Substitutions in a nanobody against a GGDEF domain-containing protein

The target is a GGDEF domain-containing protein from Bacillaceae: MKIYDEGIFLSHLELEIAKSKRFGYPFSLLVIKAVNPQSHTIALLNSILTANYRSTDLLAQLDNNTYVVLLNGTDEENAQKYLSRLIRKAVSENEIPIVAAITGFEEEDTKNKIMERLMEKMK

The starting nanobody, numbered sequentially along its chain, is: QVQLQESGGGLVQAGGSLRLSCAVSGITDRINTMYWYRQAPGKQRELVAIIFLSGTTDYADSAKGRFTISRDNTKNTVYLQMDNLKPEDTAVYYCNALNVYGGYWGQGTQVTVSS

Here is the predicted structure of the unmutated complex.
Amino acid sequence: MKIYDEGIFLSHLELEIAKSKRFGYPFSLLVIKAVNPQSHTIALLNSILTANYRSTDLLAQLDNNTYVVLLNGTDEENAQKYLSRLIRKAVSENEIPIVAAITGFEEEDTKNKIMERLMEKMK
Amino acid sequence: QVQLQESGGGLVQAGGSLRLSCAVSGITDRINTMYWYRQAPGKQRELVAIIFLSGTTDYADSAKGRFTISRDNTKNTVYLQMDNLKPEDTAVYYCNALNVYGGYWGQGTQVTVSS
């Protein structure tokens, strides 16, 4: 299992945008930030996130408490279902306070546009 | 200063309904996640419901099917509709609001459900 760094994530995102424009696959991005975490909180969140990934999804850590997931083949509606499962495990079962946002790929997106939209939705 | 003001608590008979409100003021940034917690005397505080800015929600098992969380982002207000109330729902209910920088708590509103 693997939580990638931001650089690797952004490279995959550029490739996924190109593939989606060419082949018409949907994908979505999900961002999650643990608010004021303790160190054991981050370890637990890492465990929850890595236990719930699909082999086609890509999980990355942007900083010590902020994660992004590329949900391949997944439109925004279905990405909401993924977030709901995560909320149950992270928040309801383990009391990890998080903020989150989702955006689906849009045809006019560049890497910068989709990331800016995602981060603005989390704010 | 950011302030959270809960309202809508009170005394109600079992089977009744209440609607709690929590208004957030004094903040310049949007609130992403809003929570309702409750704490009964002698018990640990527990999560009741959560709503994200995206509209995604979740509920504690004890609240599912009876409670509904909603939000009005133009007023920075979250609501908790509580139906079919039971004596075990008696507690102080707290609003909690998070953004990317931190969290804010209200002072709570008492809900008392008589049998």

All structures and binding effects here are computed predictions, with no experimental measurements behind them.

Does Thr56Phe, in the binder's CDR2, raise, lower or preserve predicted binding?

Prediction: It raises it. Threonine packs against target Leu83 alone, while phenylalanine also reaches Gln80 and Ser84. Covering more of this helix probably explains the gain. This variant becomes the running best, the base for each step until it is replaced.

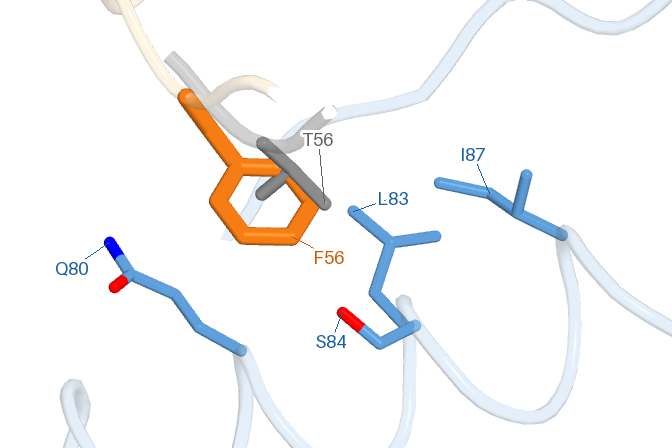
Thr56Phe beside target Gln80, Leu83 and Ser84, with the old side chain gray, the new one orange and target residues blue. The close-ups each come from a single predicted structure, whose polar contacts are dashed; the description keeps to bonds found in a majority of the models.

True or false: would Arg30Gln with Asn32Gly, both in CDR1, boost predicted affinity?

Prediction: False; affinity falls sharply. Binder Arg30 normally forms a salt bridge with target Glu120, and binder Asn32 hydrogen-bonds to the target backbone at Ala100, Lys121 and Met122. The variant cannot be placed reliably, so the loss of these anchors is only a likely explanation.

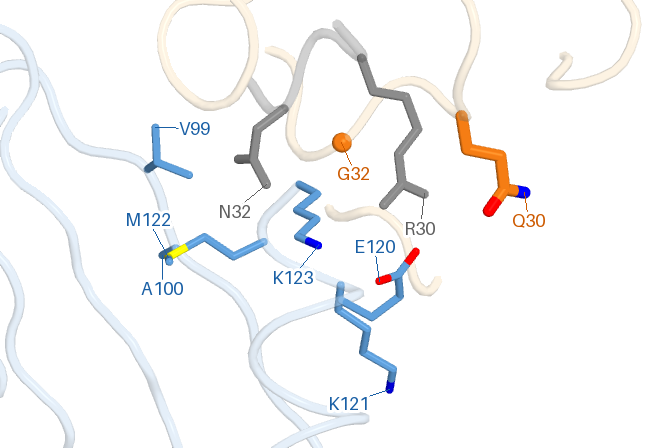
Arg30Gln and Asn32Gly with target Ala100, Glu120, Lys121 and Met122.

Is Tyr101Arg, in CDR3, predicted to improve on the running best?

Prediction: No, it is a step backward. Tyrosine only grazes target Val35 and Asn36, and arginine grazes just Asn36. Such faint contacts do not explain the decline.

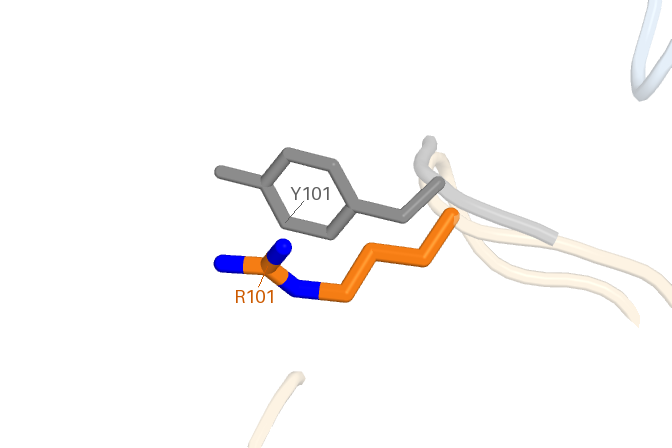
Tyr101Arg, with no target residue near enough to draw.

Is the Gly55Phe variant, altered in CDR2, expected to be a stronger binder?

Prediction: No, it binds about as well. Where glycine has no steady contact, the ring meets target Gln80, Leu83 and Ile102. However, binder Arg30, Asn32 and Tyr35 each lose a hydrogen bond to the target backbone, which may cancel the benefit.

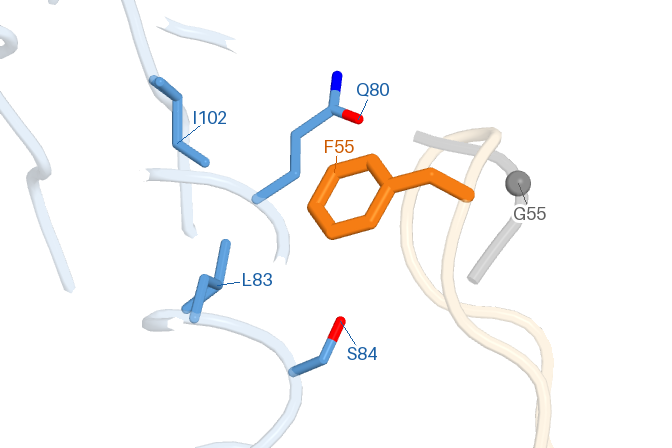
Gly55Phe near target Gln80, Leu83 and Ile102, with the old binder laid onto the new pose.

True or false: does Arg30His with Ile50Leu weaken predicted binding?

Prediction: True, it becomes weaker. Histidine gives up the salt bridge to target Glu120 and merely brushes Lys123. In CDR2, leucine keeps isoleucine's contact with target Ile87, but binder Phe52 and Phe56 leave target Leu83. Either substitution could be responsible.

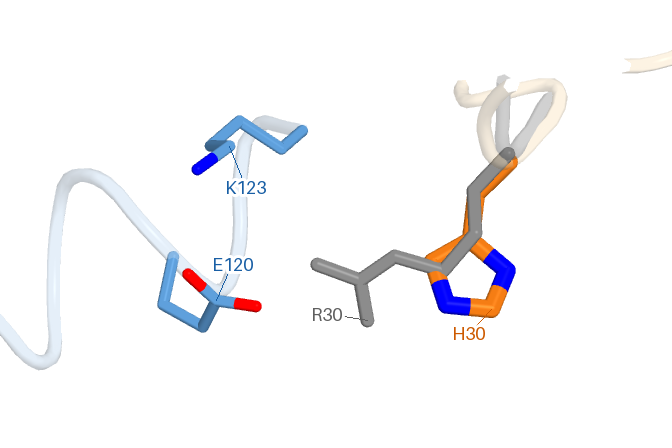
Arg30His with target Glu120 and Lys123.

Does Val100Leu, in CDR3, raise, lower or preserve modelled binding?

Prediction: It preserves it. Both side chains rest against target Lys33 and Met122, so the extra carbon finds no new partner. Some CDR1 bonds to target Glu120 and Ala100 disappear without evident cost. Valine stays.

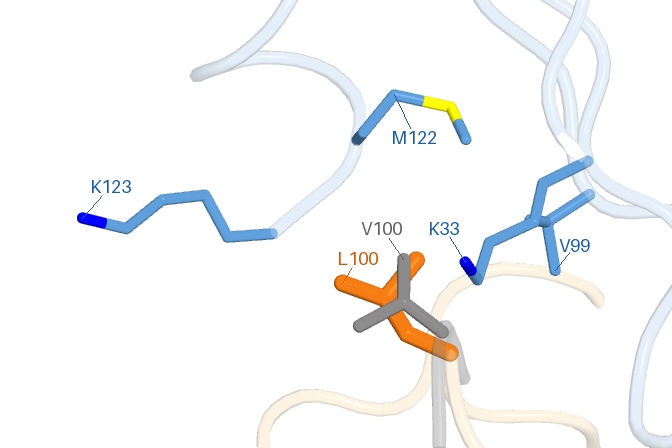
Val100Leu beside target Lys33 and Met122.

True or false: would Phe52His, in CDR2, boost computed affinity?

Prediction: False; affinity goes down. Phenylalanine lies against target Leu83, Ile87 and Ala100. Histidine keeps target Ile87 and hydrogen-bonds to the Ala100 backbone, but loses Leu83. A polar ring seems less suited to this hydrophobic patch.

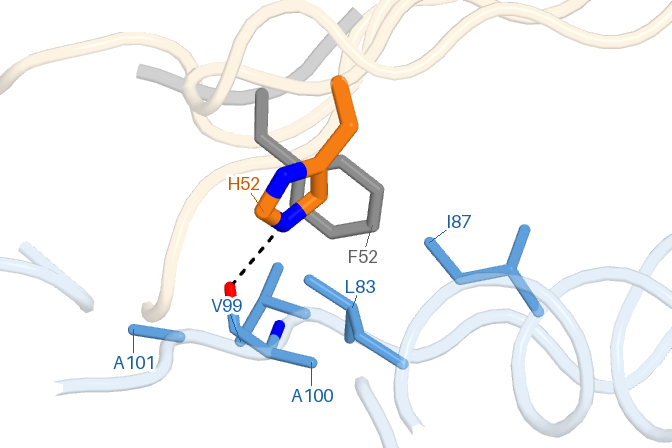
Phe52His among target Leu83, Ile87 and Ala100.

Would you expect Arg30Met to improve on the running best?

Prediction: No, it is a setback. Methionine still packs against target Lys123, but cannot reproduce arginine's salt bridge to Glu120 or its hydrogen bonds to the target backbone. A long side chain alone appears insufficient here.

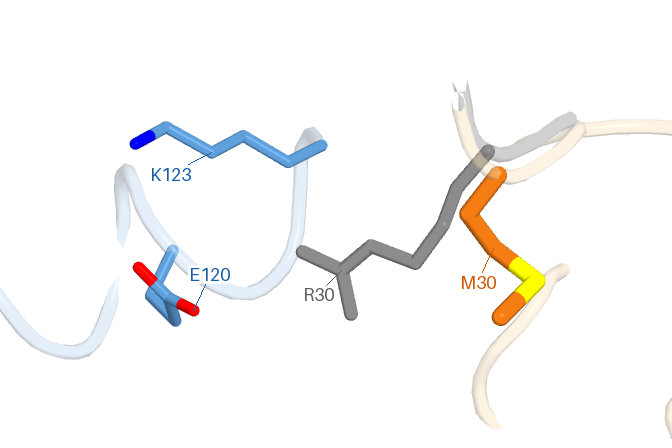
Arg30Met with target Glu120 and Lys123.

Is the Asp58Thr variant, altered in CDR2, predicted to bind more strongly?

Prediction: No, it is a weaker binder. In the running best, aspartate only skims target Ser84 and Ile87, whereas threonine packs against Ile87. The contacts do not explain the loss, though charge may matter, since the aspartate pairs with target Arg88 in the starting design.

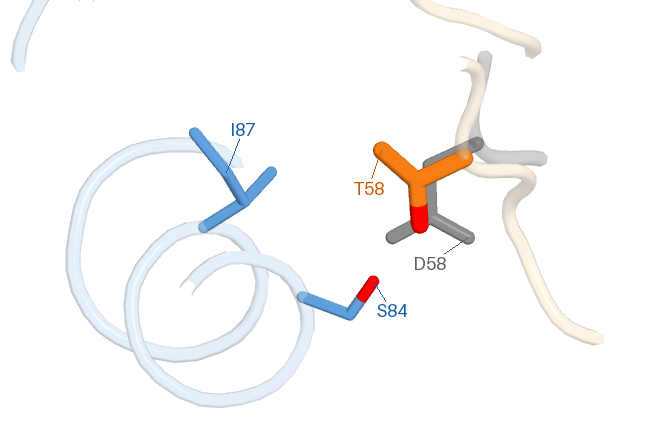
Asp58Thr beside target Ser84 and Ile87.

True or false: does Asp58Asn with Gly103His weaken modelled binding?

Prediction: True, it weakens. Both positions go from faint contact to closer engagement: asparagine hydrogen-bonds to target Ser84 and meets Ile87, while the CDR3 histidine rests on target Val35 and Pro97. Losing the negative charge may again be costly, but this step cannot isolate that.

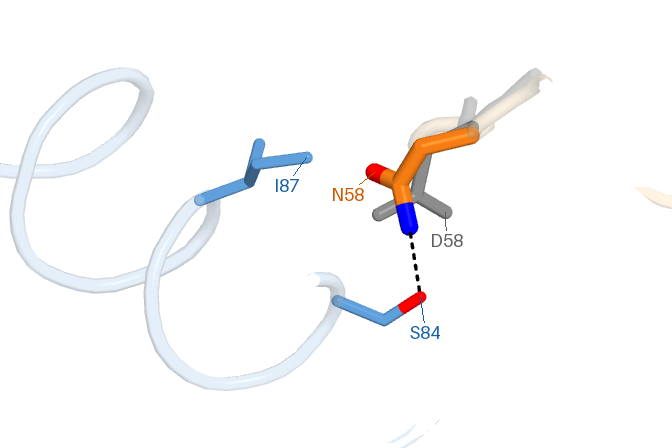
Asp58Asn beside target Ser84 and Ile87.

Do Leu53Tyr in CDR2 and Asn99Tyr in CDR3 together raise, lower or preserve predicted binding?

Prediction: They lower it greatly. The original leucine lightly touches target Lys121 and Lys123, and the asparagine target Val35 and Val99. Two bulky rings may crowd the interface, but no trustworthy arrangement emerges to show this.

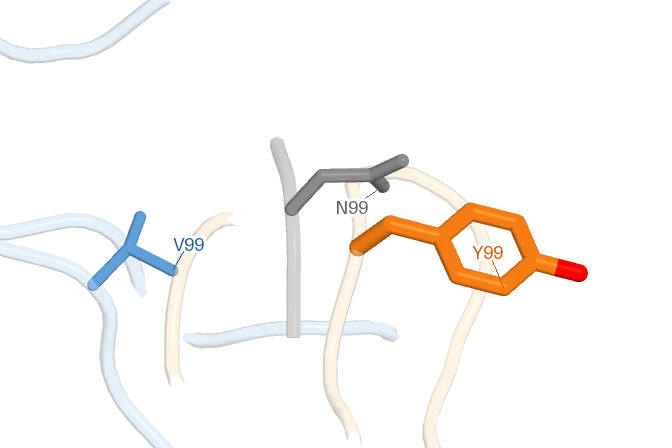
Asn99Tyr with target Val99.

True or false: would Phe56Tyr with Val100Pro boost predicted affinity?

Prediction: False; affinity drops steeply. Tyrosine retains target Gln80 and Leu83 and hydrogen-bonds to Ser84. Proline keeps target Lys33 but loses Met122. It may also distort CDR3, though neither substitution is tested alone.

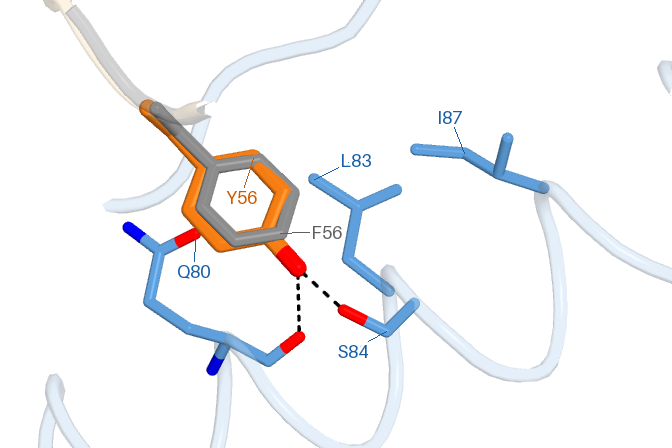
Phe56Tyr beside target Gln80, Leu83 and Ser84.

Is Asn32Met predicted to be an improvement on the running best?

Prediction: No, it is a large step backward. Methionine packs against target Val99 and Met122, but asparagine's hydrogen bonds to the target backbone vanish, as does binder Arg30's salt bridge. The site apparently needs a compact amide to satisfy those backbone groups.

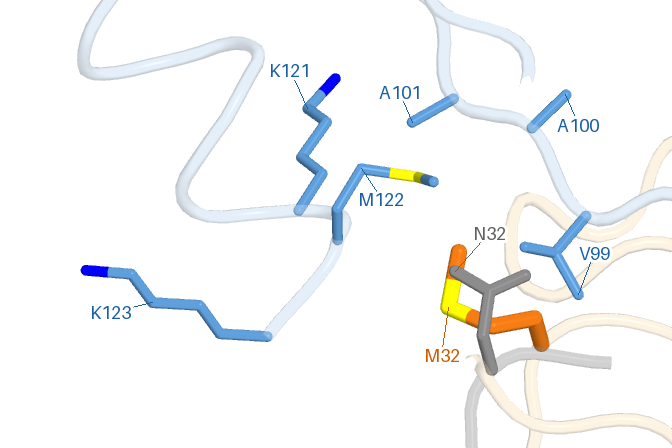
Asn32Met among target Val99, Ala100, Lys121 and Met122.

Is the Gly103Lys variant expected to be a stronger binder?

Prediction: No, it is weaker. Glycine grazes target Val35 and Asn36, and lysine adds only a faint touch on Pro97, finding no charged partner. Packing around binder Ile50 and Phe52 shifts, but no clear cause stands out.

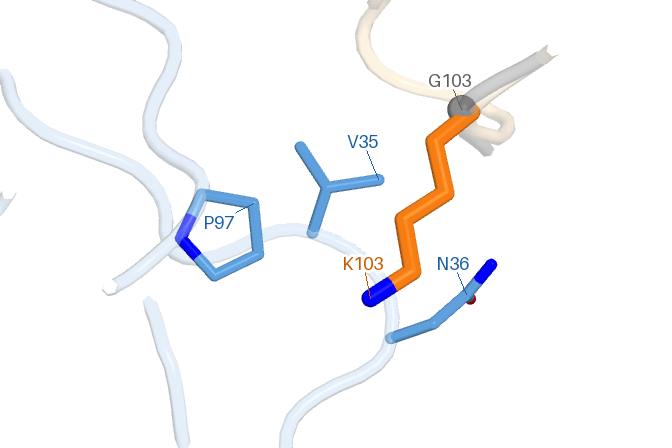
Gly103Lys near target Val35, Asn36 and Pro97.

True or false: does Ser54Asp, in CDR2, weaken computed binding?

Prediction: True, it becomes weaker. Serine has no stable contact, and aspartate scarcely reaches target Ile102 and Lys121. Bringing in a charge without a salt bridge may be costly, and binder Arg30 and Asn32 also lose hydrogen bonds to the target backbone.

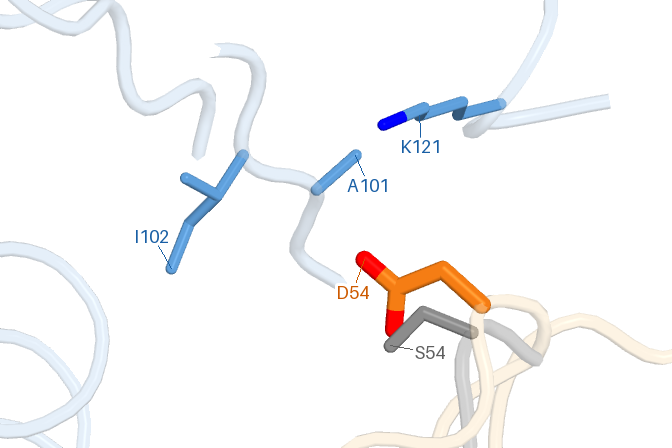
Ser54Asp near target Ile102 and Lys121.

Does Ser54Tyr raise, lower or preserve predicted binding?

Prediction: It raises it. Unlike serine, tyrosine reaches target Leu83, Ile87 and Ile102 and hydrogen-bonds to Ser84. A ring with a polar tip plausibly suits this mostly hydrophobic surface. Binder Phe52 also gains packing against target Ile98 and Val99. Ser54Tyr joins Thr56Phe in the running best.

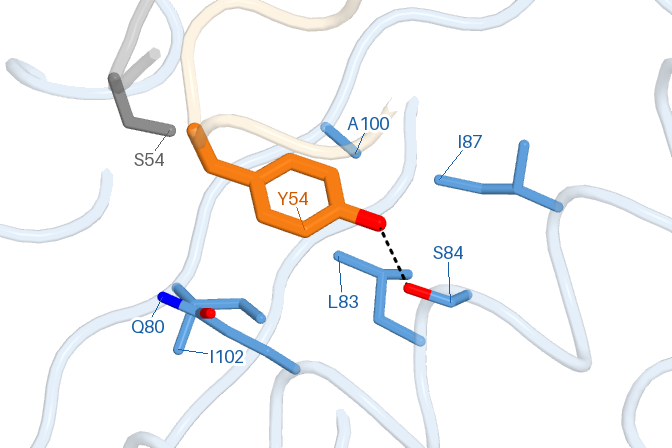
Ser54Tyr among target Leu83, Ser84, Ile87 and Ile102.

True or false: would Phe52Leu boost modelled affinity?

Prediction: False; affinity goes down. Phenylalanine now spans target Ile87, Ile98, Val99 and Ala100, while the smaller leucine keeps only Ala100. Binder Tyr54 also loses its hold on target Leu83 and Ser84, so thinner packing may contribute in this setting.

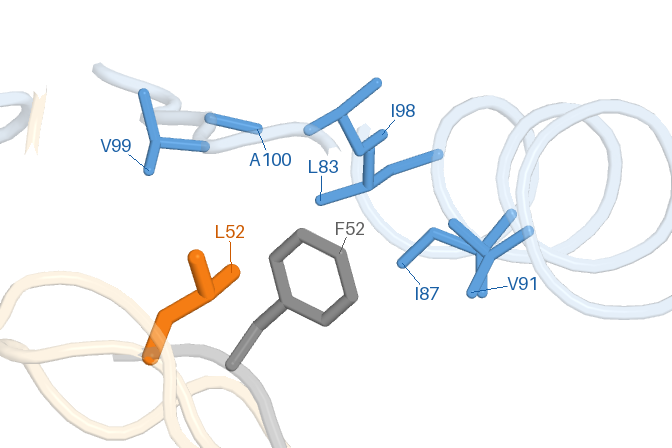
Phe52Leu among target Ile87, Ile98, Val99 and Ala100.

Is Tyr35Gln, in CDR1, together with Phe52Leu predicted to improve on the running best?

Prediction: Yes, it is an improvement, and both substitutions are carried forward. Tyrosine packs against target Val91, which glutamine hardly touches, and leucine again keeps only target Ala100. Elsewhere, binder Arg45 gains a salt bridge to target Glu95, binder Leu47 meets target Val91, and binder Asn32 hydrogen-bonds to the backbone of target Lys121. Since Phe52Leu alone does worse, Tyr35Gln makes the difference in this pairing, perhaps because a smaller side chain lets the framework settle closer. Its effect alone is unknown.

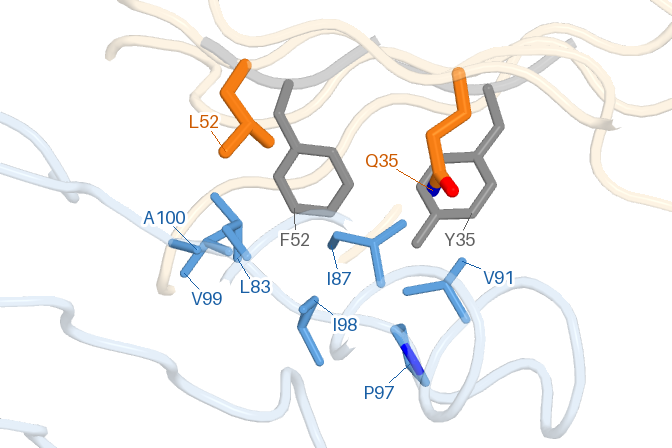
Tyr35Gln and Phe52Leu with target Ile87, Val91, Ile98 and Ala100.

Is the Tyr101His variant predicted to be a stronger binder?

Prediction: No, it binds about as well. Both residues hydrogen-bond to target Asn36 through their own backbone, which may be why exchanging the rings matters little. Tyrosine stays.

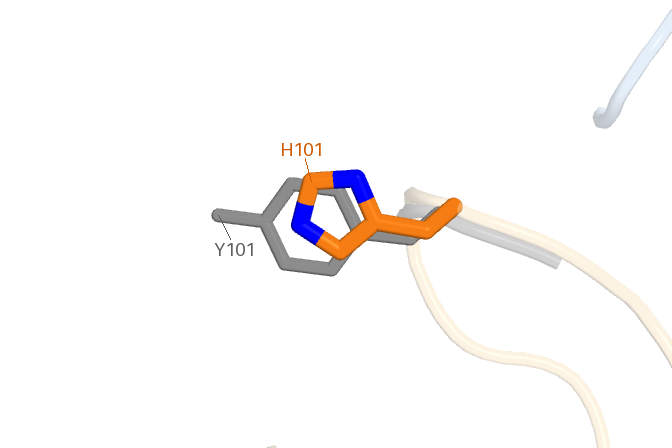
Tyr101His, with no target residue near enough to draw.

The overall best carries Tyr35Gln, Phe52Leu, Ser54Tyr and Thr56Phe, and is predicted to bind far better than the start: QVQLQESGGGLVQAGGSLRLSCAVSGITDRINTMQWYRQAPGKQRELVAIILLYGFTDYADSAKGRFTISRDNTKNTVYLQMDNLKPEDTAVYYCNALNVYGGYWGQGTQVTVSS

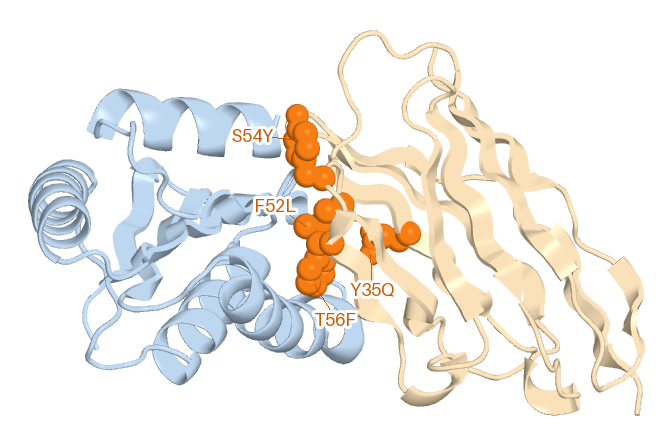
The final complex, with the target pale blue, the binder pale orange and the substituted side chains as orange spheres.

What, then, does this target want from a binder? The predictions favor polar anchors in CDR1: arginine at binder position 30 to pair with target Glu120, and asparagine at 32 to hydrogen-bond to the target backbone. In CDR2 they favor aromatic rings, with binder Phe56 covering the target helix from Gln80 to Ile87, and binder Tyr54, which ends up against target Lys121. Binder Ile50, Leu98 and Val100 supply hydrophobic packing. Leucine at binder position 52 is favored only alongside Gln35, where framework Arg45 and Leu47 engage target Glu95 and Val91.

The predictions argue against methionine at either CDR1 anchor, histidine at binder position 52, replacing binder Asp58, and the charged residues tried at 54, 101 and 103. Added contacts alone do not ensure better predicted binding, and a substitution that loses by itself can still belong to a better pair.